# A minibinder against a phage integrase

The target was the phage integrase of Actinobacillus minor, possibly a single domain of it.

Target sequence: MKIKNAKPKAKDYSLFDGYNLHLLIKPNNSKLWKFIYQSPETGKRIKLSLGKYPFKTLTEAREEARNYYKLLSDGICPKTHLE

Starting binder: NPEVEKYEEKILDFLYNKMMELGRLGLREDAQEVLNIIHDFEHAIKTNEVEEFLKYVKKMLKKFKKKGKKKLVKIAKILIKMVKKLIKLKKENQ

Structure prediction before any mutation:
């Protein structure tokens, strides 16, 4: 994943990373960590915002995503768990 | 229009589910391709350029066939059918 060289485009795009994680890059050069999954409780698509790059680093975002993926593997919805 | 919006969400659910499935299989480059398609679709529905998006997906289908990307070919074929239905729904609701 080559975040340092990622330049803004005319429209939203994302850089895929493992564990349901991607970095949304907006035209204004905002870079937002997103974690996307299907709720084990409802089946609905859920998008969690994990924070902004570079304030939240790639390593920190990956660690958080790994923790949420572990919850999912145990049948636990990350959004409900955080509430 | 609620019917159109509901079908747009159905297409997004399909694409996100396929992206996540590819990611779970370790097919990161393929997952990235689907993520690109998702953003292009989101832009197309926002700007009402869905017919242009259909042309784009047909081009991507040819590209995926040439590269032997079997899973992406299957996804693109299904997506083309869904987008054609979306275009029909949008015309019927005008």
């Amino acid at each position: 994943m080559k975040i340092k060289n990622a330049k803004p485009k005319a429209k939203d795009y994302s850089l895929f990373d493992g564990y349901n994680l991607h970095l949304l890059i907006k035209p204004n050069n905002s870079k937002l960590w997103k974690f996307i999954y299907q709720s084990p409780e409802t089946g609905k698509r859920i998008k969690l915002s994990l924070g902004k790059y570079p304030f939240k680093t790639l390593t920190e975002a990956r660690e958080e995503a790994r923790n949420y993926y572990k919850l999912l593997s145990d049948g636990i919805c990350p959004k409900t768990h955080l509430e | 229009n609620p019917e159109v919006e509901k079908y747009e969400e159905k297409i997004l659910d399909f694409l996100y589910n396929k992206m996540m499935e590819l990611g779970r299989l370790g097919l990161r480059e393929d997952a990235q391709e689907v993520l690109n398609i998702i953003h292009d679709f989101e832009h197309a529905i926002k700007t009402n350029e869905v017919e242009e998006f259909l042309k784009y997906v047909k081009k991507m289908l040819k590209k995926f066939k040439k590269k032997g990307k079997k899973k992406l070919v299957k996804i693109a074929k299904i997506l083309i059918k869904m987008v054609k239905k979306l275009i029909k729904l949008k015309k019927e609701n005008q």

All structures and binding outcomes here were estimated by computation, and none was measured.

## Helices 1 and 2 against the target's strands

The first round tested H39Y in binder helix 2, where the histidine lay against target D12, Y13 and S14 and hydrogen-bonded to S14. By the model, the variant was about as likely to bind, so the starting design remained the incumbent. Tyrosine kept those contacts, reached target L24 and hydrogen-bonded to target H22, while binder R24 met target Y19. The additions brought no evident benefit.

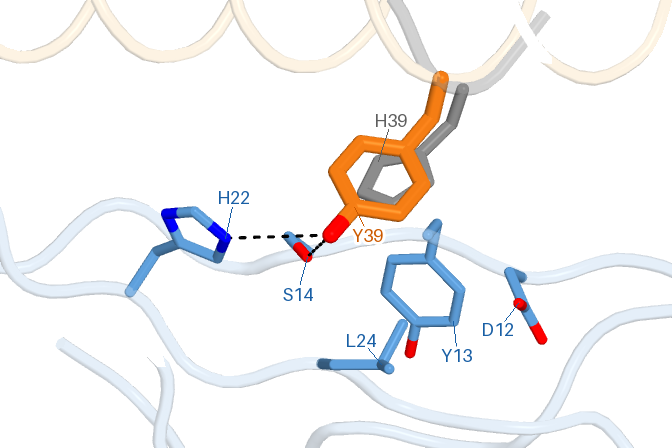
H39Y beside target D12, Y13, S14, H22 and L24, with the old side chain gray, the new one orange and target residues blue. These views use one predicted model apiece and draw its polar contacts as dashes; a bond that most other predictions lack is treated as absent in the text.

Round two made the substitution A31N, at a helix 2 alanine that rested on target F16. The model judged the variant far less likely to bind, and it was discarded. No reliable placement on the target emerged. A methyl group probably suited the close approach to the aromatic ring better than a larger, polar amide.

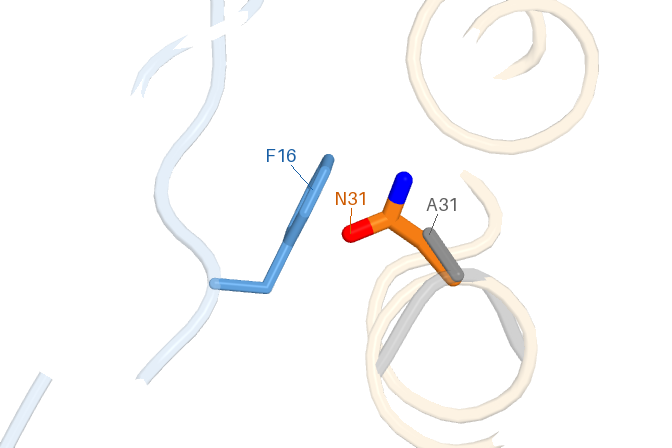
A31N near target F16, with the variant laid onto the earlier design's pose.

In helix 1, M20I replaced a methionine that leaned on target N20. This design was more likely to bind, by the model, and became the incumbent. Isoleucine only grazed target N20 and I36, so the contacts did not explain the gain, although a less flexible side chain may have cost less to immobilize.

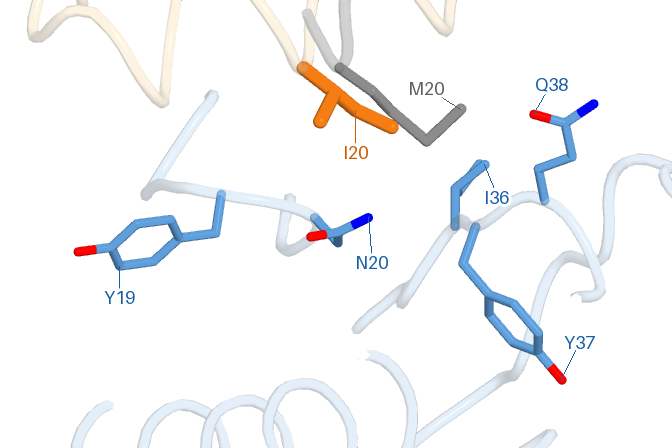
M20I among target Y19, N20, I36, Y37 and Q38.

Round four combined R28L, A31E and L35H in helix 2. R28 had touched target D17 and hydrogen-bonded to its backbone, A31 had met target F16, and L35 had nestled against target S14, F16 and H22. Predicted binding became far less likely, and the incumbent stayed. The model could not settle on a bound arrangement. No single substitution could be blamed, though putting two polar side chains beside F16 was a plausible cause.

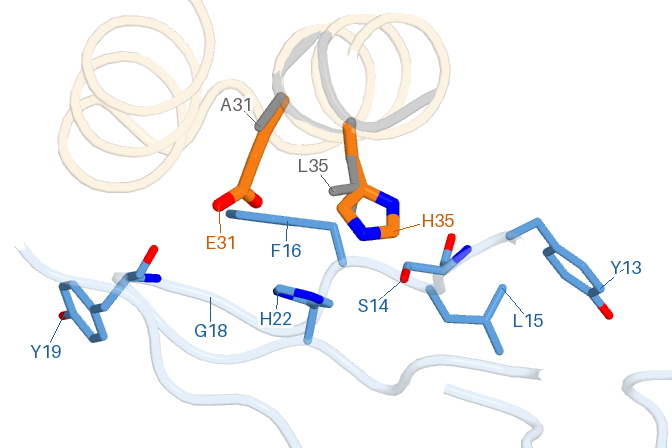
L35H and A31E near target S14, F16 and H22, superimposed on the earlier design's pose.

Next came L12M, at a helix 1 leucine that just brushed target R45. The modelled chance of binding hardly moved, and leucine was retained. Methionine made the same glancing contact, suggesting that this position contributed little to recognition.

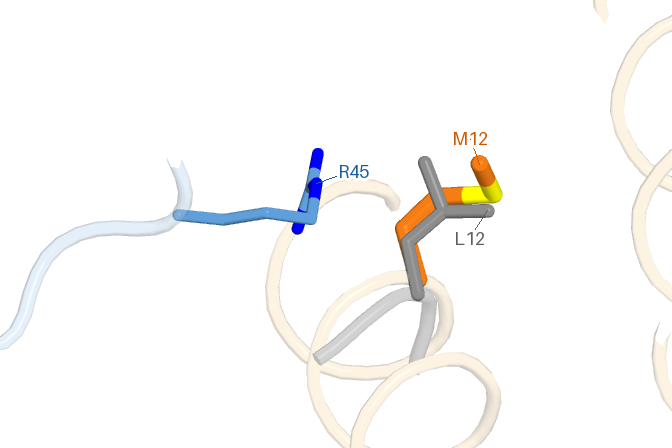
L12M beside target R45.

## The flanks at target D17 and Q38

Round six introduced R28N alone, replacing the binder arginine that lay against target D17 and bonded to its backbone. The model found the variant about as likely to bind as the incumbent, which kept its place. Asparagine gave up D17 and rested on target F16 instead. Either the backbone bond was worth little or the new contact offset its loss.

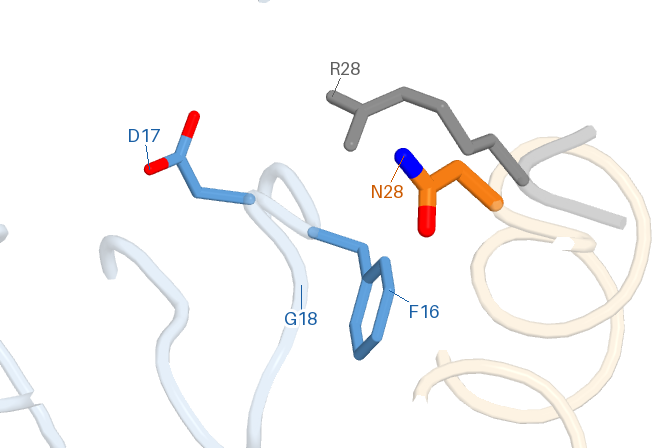
R28N with target F16, D17 and G18.

R28K exchanged that same arginine, the partner of target D17, for another positive residue. Binding was predicted to be neither more nor less likely, and arginine stayed. Lysine also left D17 for target F16. Together, the two rounds suggested that position 28 required neither arginine's particular contacts nor its charge.

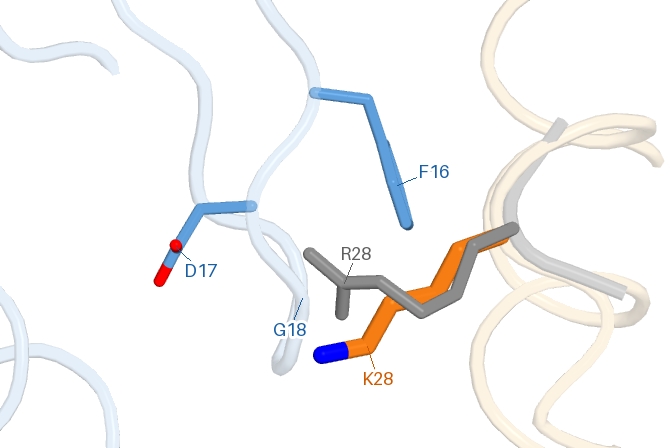
R28K with target F16, D17 and G18.

Round eight tried N17F in helix 1, where the asparagine had scarcely reached target Q38. The model rated this variant more likely to bind, and it took over as the incumbent, with I20 carried along. Phenylalanine lay against target Q38 and R45, while a salt bridge from binder E42 to target K47 disappeared. Glutamine and arginine both offer methylene groups and flat ends on which a ring can rest, and this packing probably outweighed the lost ion pair.

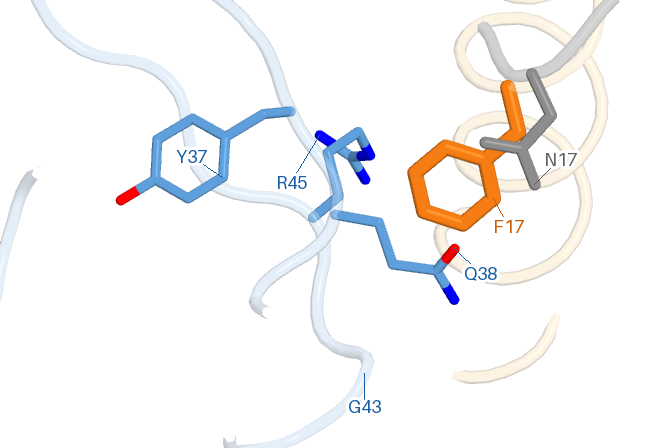
N17F among target Y37, Q38, G43 and R45.

## The target surface from K11 to H22

L35N changed only the helix 2 leucine seated against target S14, F16 and H22. The result was far less likely to bind, by the model, and was set aside. Asparagine hydrogen-bonded to the backbone and side chain of S14 but lost the leucine's packing. Binder M19 and Q32 also ceased to pack against F16, while binder Y16, M19 and I20 picked up target K47, H22 and Y37, respectively. New hydrogen bonds apparently could not replace a nonpolar cover over F16.

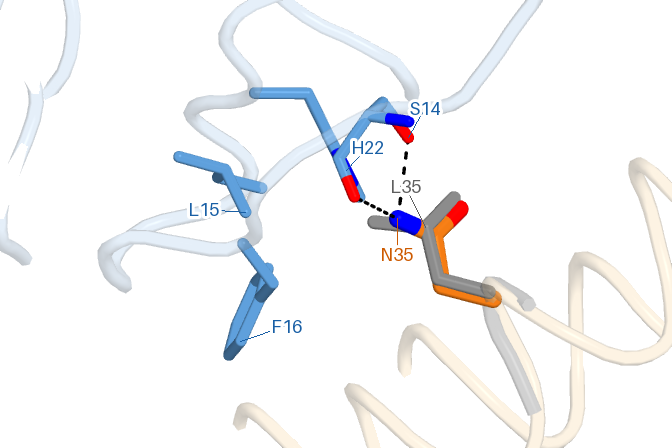
L35N facing target S14, L15, F16 and H22.

Round ten brought together L22F in helix 1, D40E in helix 2 and L89T in helix 4. None of the old residues held a consistent target contact in the incumbent, although D40 had paired with target K11 in the starting design. The combination was predicted to be more likely to bind, and all three substitutions were carried forward. E40 formed a salt bridge with K11, whereas F22 and T89 made no lasting contact with the target. Glutamate's longer reach offered a reasonable explanation, but no variant isolated its effect.

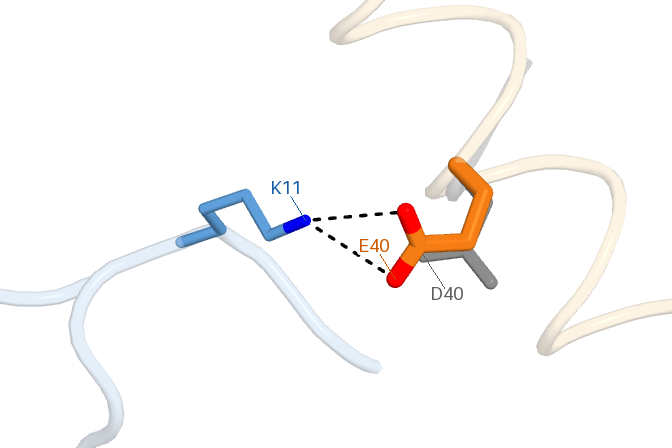
D40E beside target K11.

One helical turn along, H43N replaced a binder histidine that rested on target K11. By the model, binding was about equally likely, and the incumbent stood. Asparagine lay against the same lysine, so the contact did not seem to need a ring.

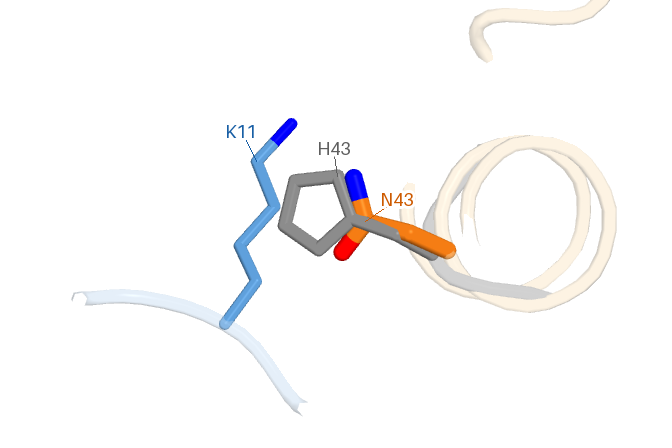
H43N beside target K11.

R24A shortened a helix 1 arginine that skimmed target Y19 and Y69. The predicted likelihood of binding was essentially unchanged, and the substitution was not adopted. Alanine kept only a faint contact with Y69, consistent with a peripheral position where the long, charged side chain added little.

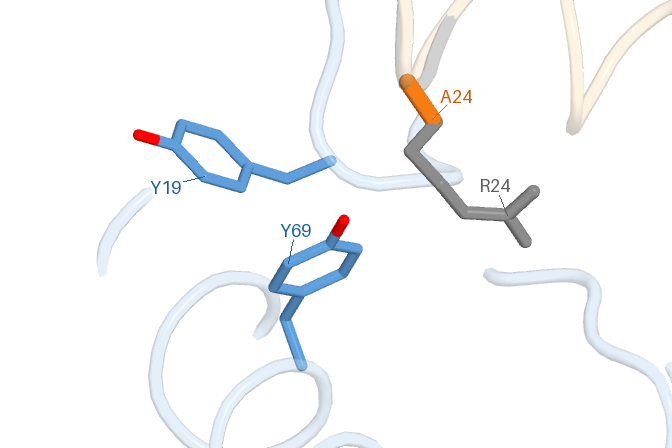
R24A near target Y19 and Y69.

Round thirteen joined L35V and H39T in helix 2 with K71R in helix 4. L35 had covered target S14, F16 and H22; H39 had lain along target D12, Y13 and S14, hydrogen-bonding to the serine; K71 had no regular partner on the target. The model scored the variant far less likely to bind, and it was dropped. Valine lost H22, threonine lost S14, and R71 still lacked a partner. Binder M19 and I20 gained contacts with target I36 and N20, respectively, but binder R28 came near the similarly charged target R62. The shorter, β-branched side chains may have fitted poorly or weakened the helix, though their separate effects were unknown.

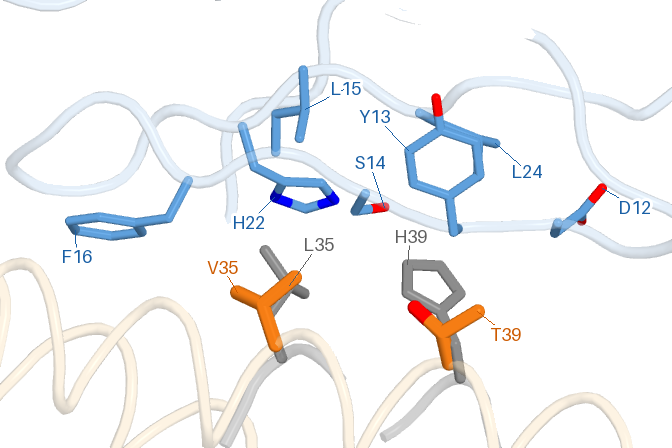
H39T and L35V against target D12, Y13, S14, F16 and H22.

## The strand backbone and target R45

Q32L altered a helix 2 glutamine that hydrogen-bonded to the backbone of target S14 and F16 and also lay against F16. Binding became far less likely in the prediction, so glutamine was kept. Leucine preserved the F16 packing but could not make the hydrogen bonds. Contacts gained between binder L12 and target R45 and between binder M19 and target I36 did not compensate, nor did the return of the salt bridge from binder E42 to target K47. The amide had probably anchored the helix by satisfying exposed backbone groups on the strand.

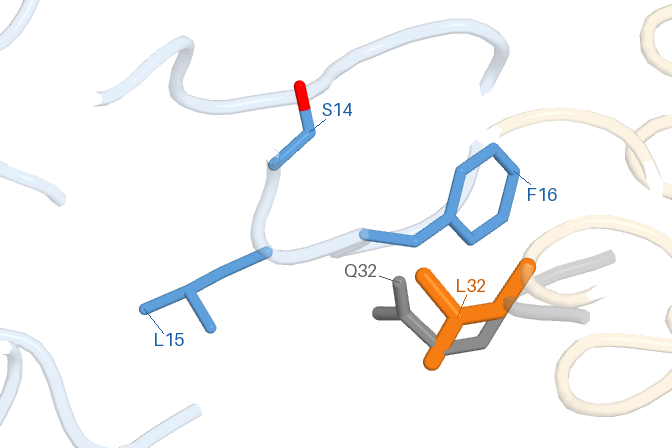
Q32L alongside target S14, L15 and F16.

Round fifteen made R24V, Q32W and L35Q together. R24 had lightly touched target Y19 and Y69, Q32 had bonded to the target backbone at S14 and F16, and L35 had sat against target S14, F16 and H22. This design was far less likely to bind, by the model, and the incumbent remained. There was no dependable complex from which to read contacts. The single substitutions at 32 and 35 made those positions the likelier causes, without dividing the blame.

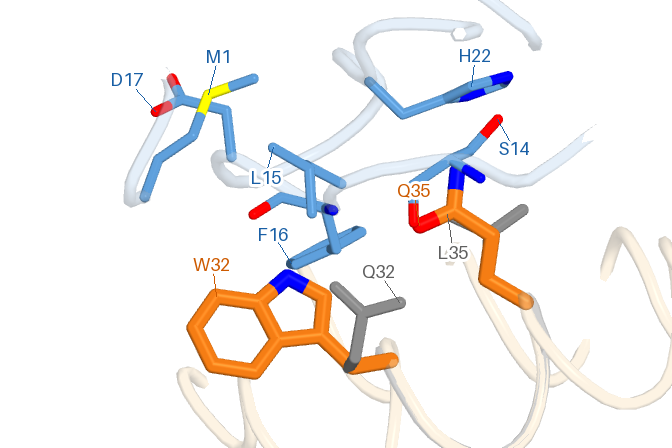
L35Q and Q32W near target S14, F16 and H22, overlaid on the earlier design's pose.

L12T revisited the helix 1 leucine that lay at the fringe of target R45. The model saw no appreciable change in the chance of binding, and leucine again stayed. Threonine made fuller contact with R45, yet, like methionine, it pointed to a tolerant position.

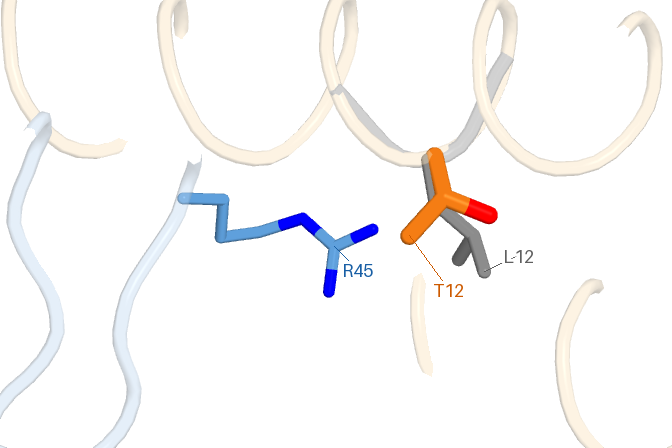
L12T beside target R45.

## The interface as a whole

The best design was the incumbent from round ten, carrying N17F, M20I, L22F, D40E and L89T. By the model, it was far more likely to bind than the starting design, and its interface was predicted with confidence.

Final binder: NPEVEKYEEKILDFLYFKMIEFGRLGLREDAQEVLNIIHEFEHAIKTNEVEEFLKYVKKMLKKFKKKGKKKLVKIAKILIKMVKKLIKTKKENQ

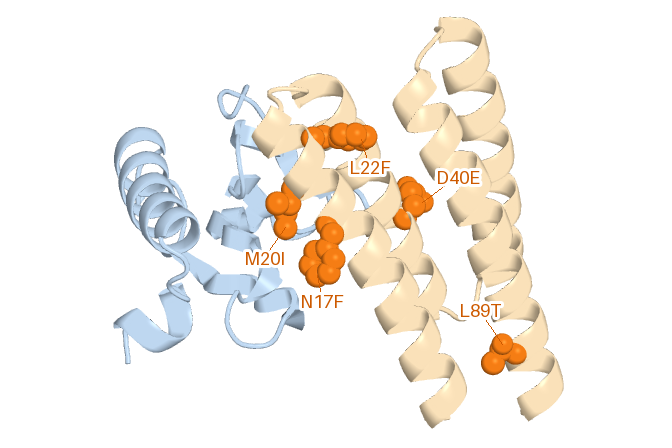
The whole final complex, with the target pale blue, the binder pale orange and side chains that differ from the start as orange spheres.

The predictions favored a binder whose helix 2 fitted closely around target S14 and F16: a small alanine at 31, a glutamine at 32 to bond with the strand backbone, and a nonpolar leucine at 35 long enough to reach target H22. At binder position 39, a ring able to hydrogen-bond to target S14 served, whether histidine or tyrosine. Glutamate at 40 paired with target K11, though it was tested only in combination.

On helix 1, the model preferred phenylalanine at 17 against target Q38 and R45, and isoleucine at 20, which ended up against target I36. Binder E9 and D13 formed salt bridges with target R45, Y16 met target I36, R45 and K47, and M19 lay on target F16, but these four were never varied. Binder positions 12, 24, 28 and 43 tolerated the single substitutions tried. The changes to avoid, according to the predictions, were larger polar residues at 31, loss of the amide at 32, and polar or possibly shorter side chains at 35.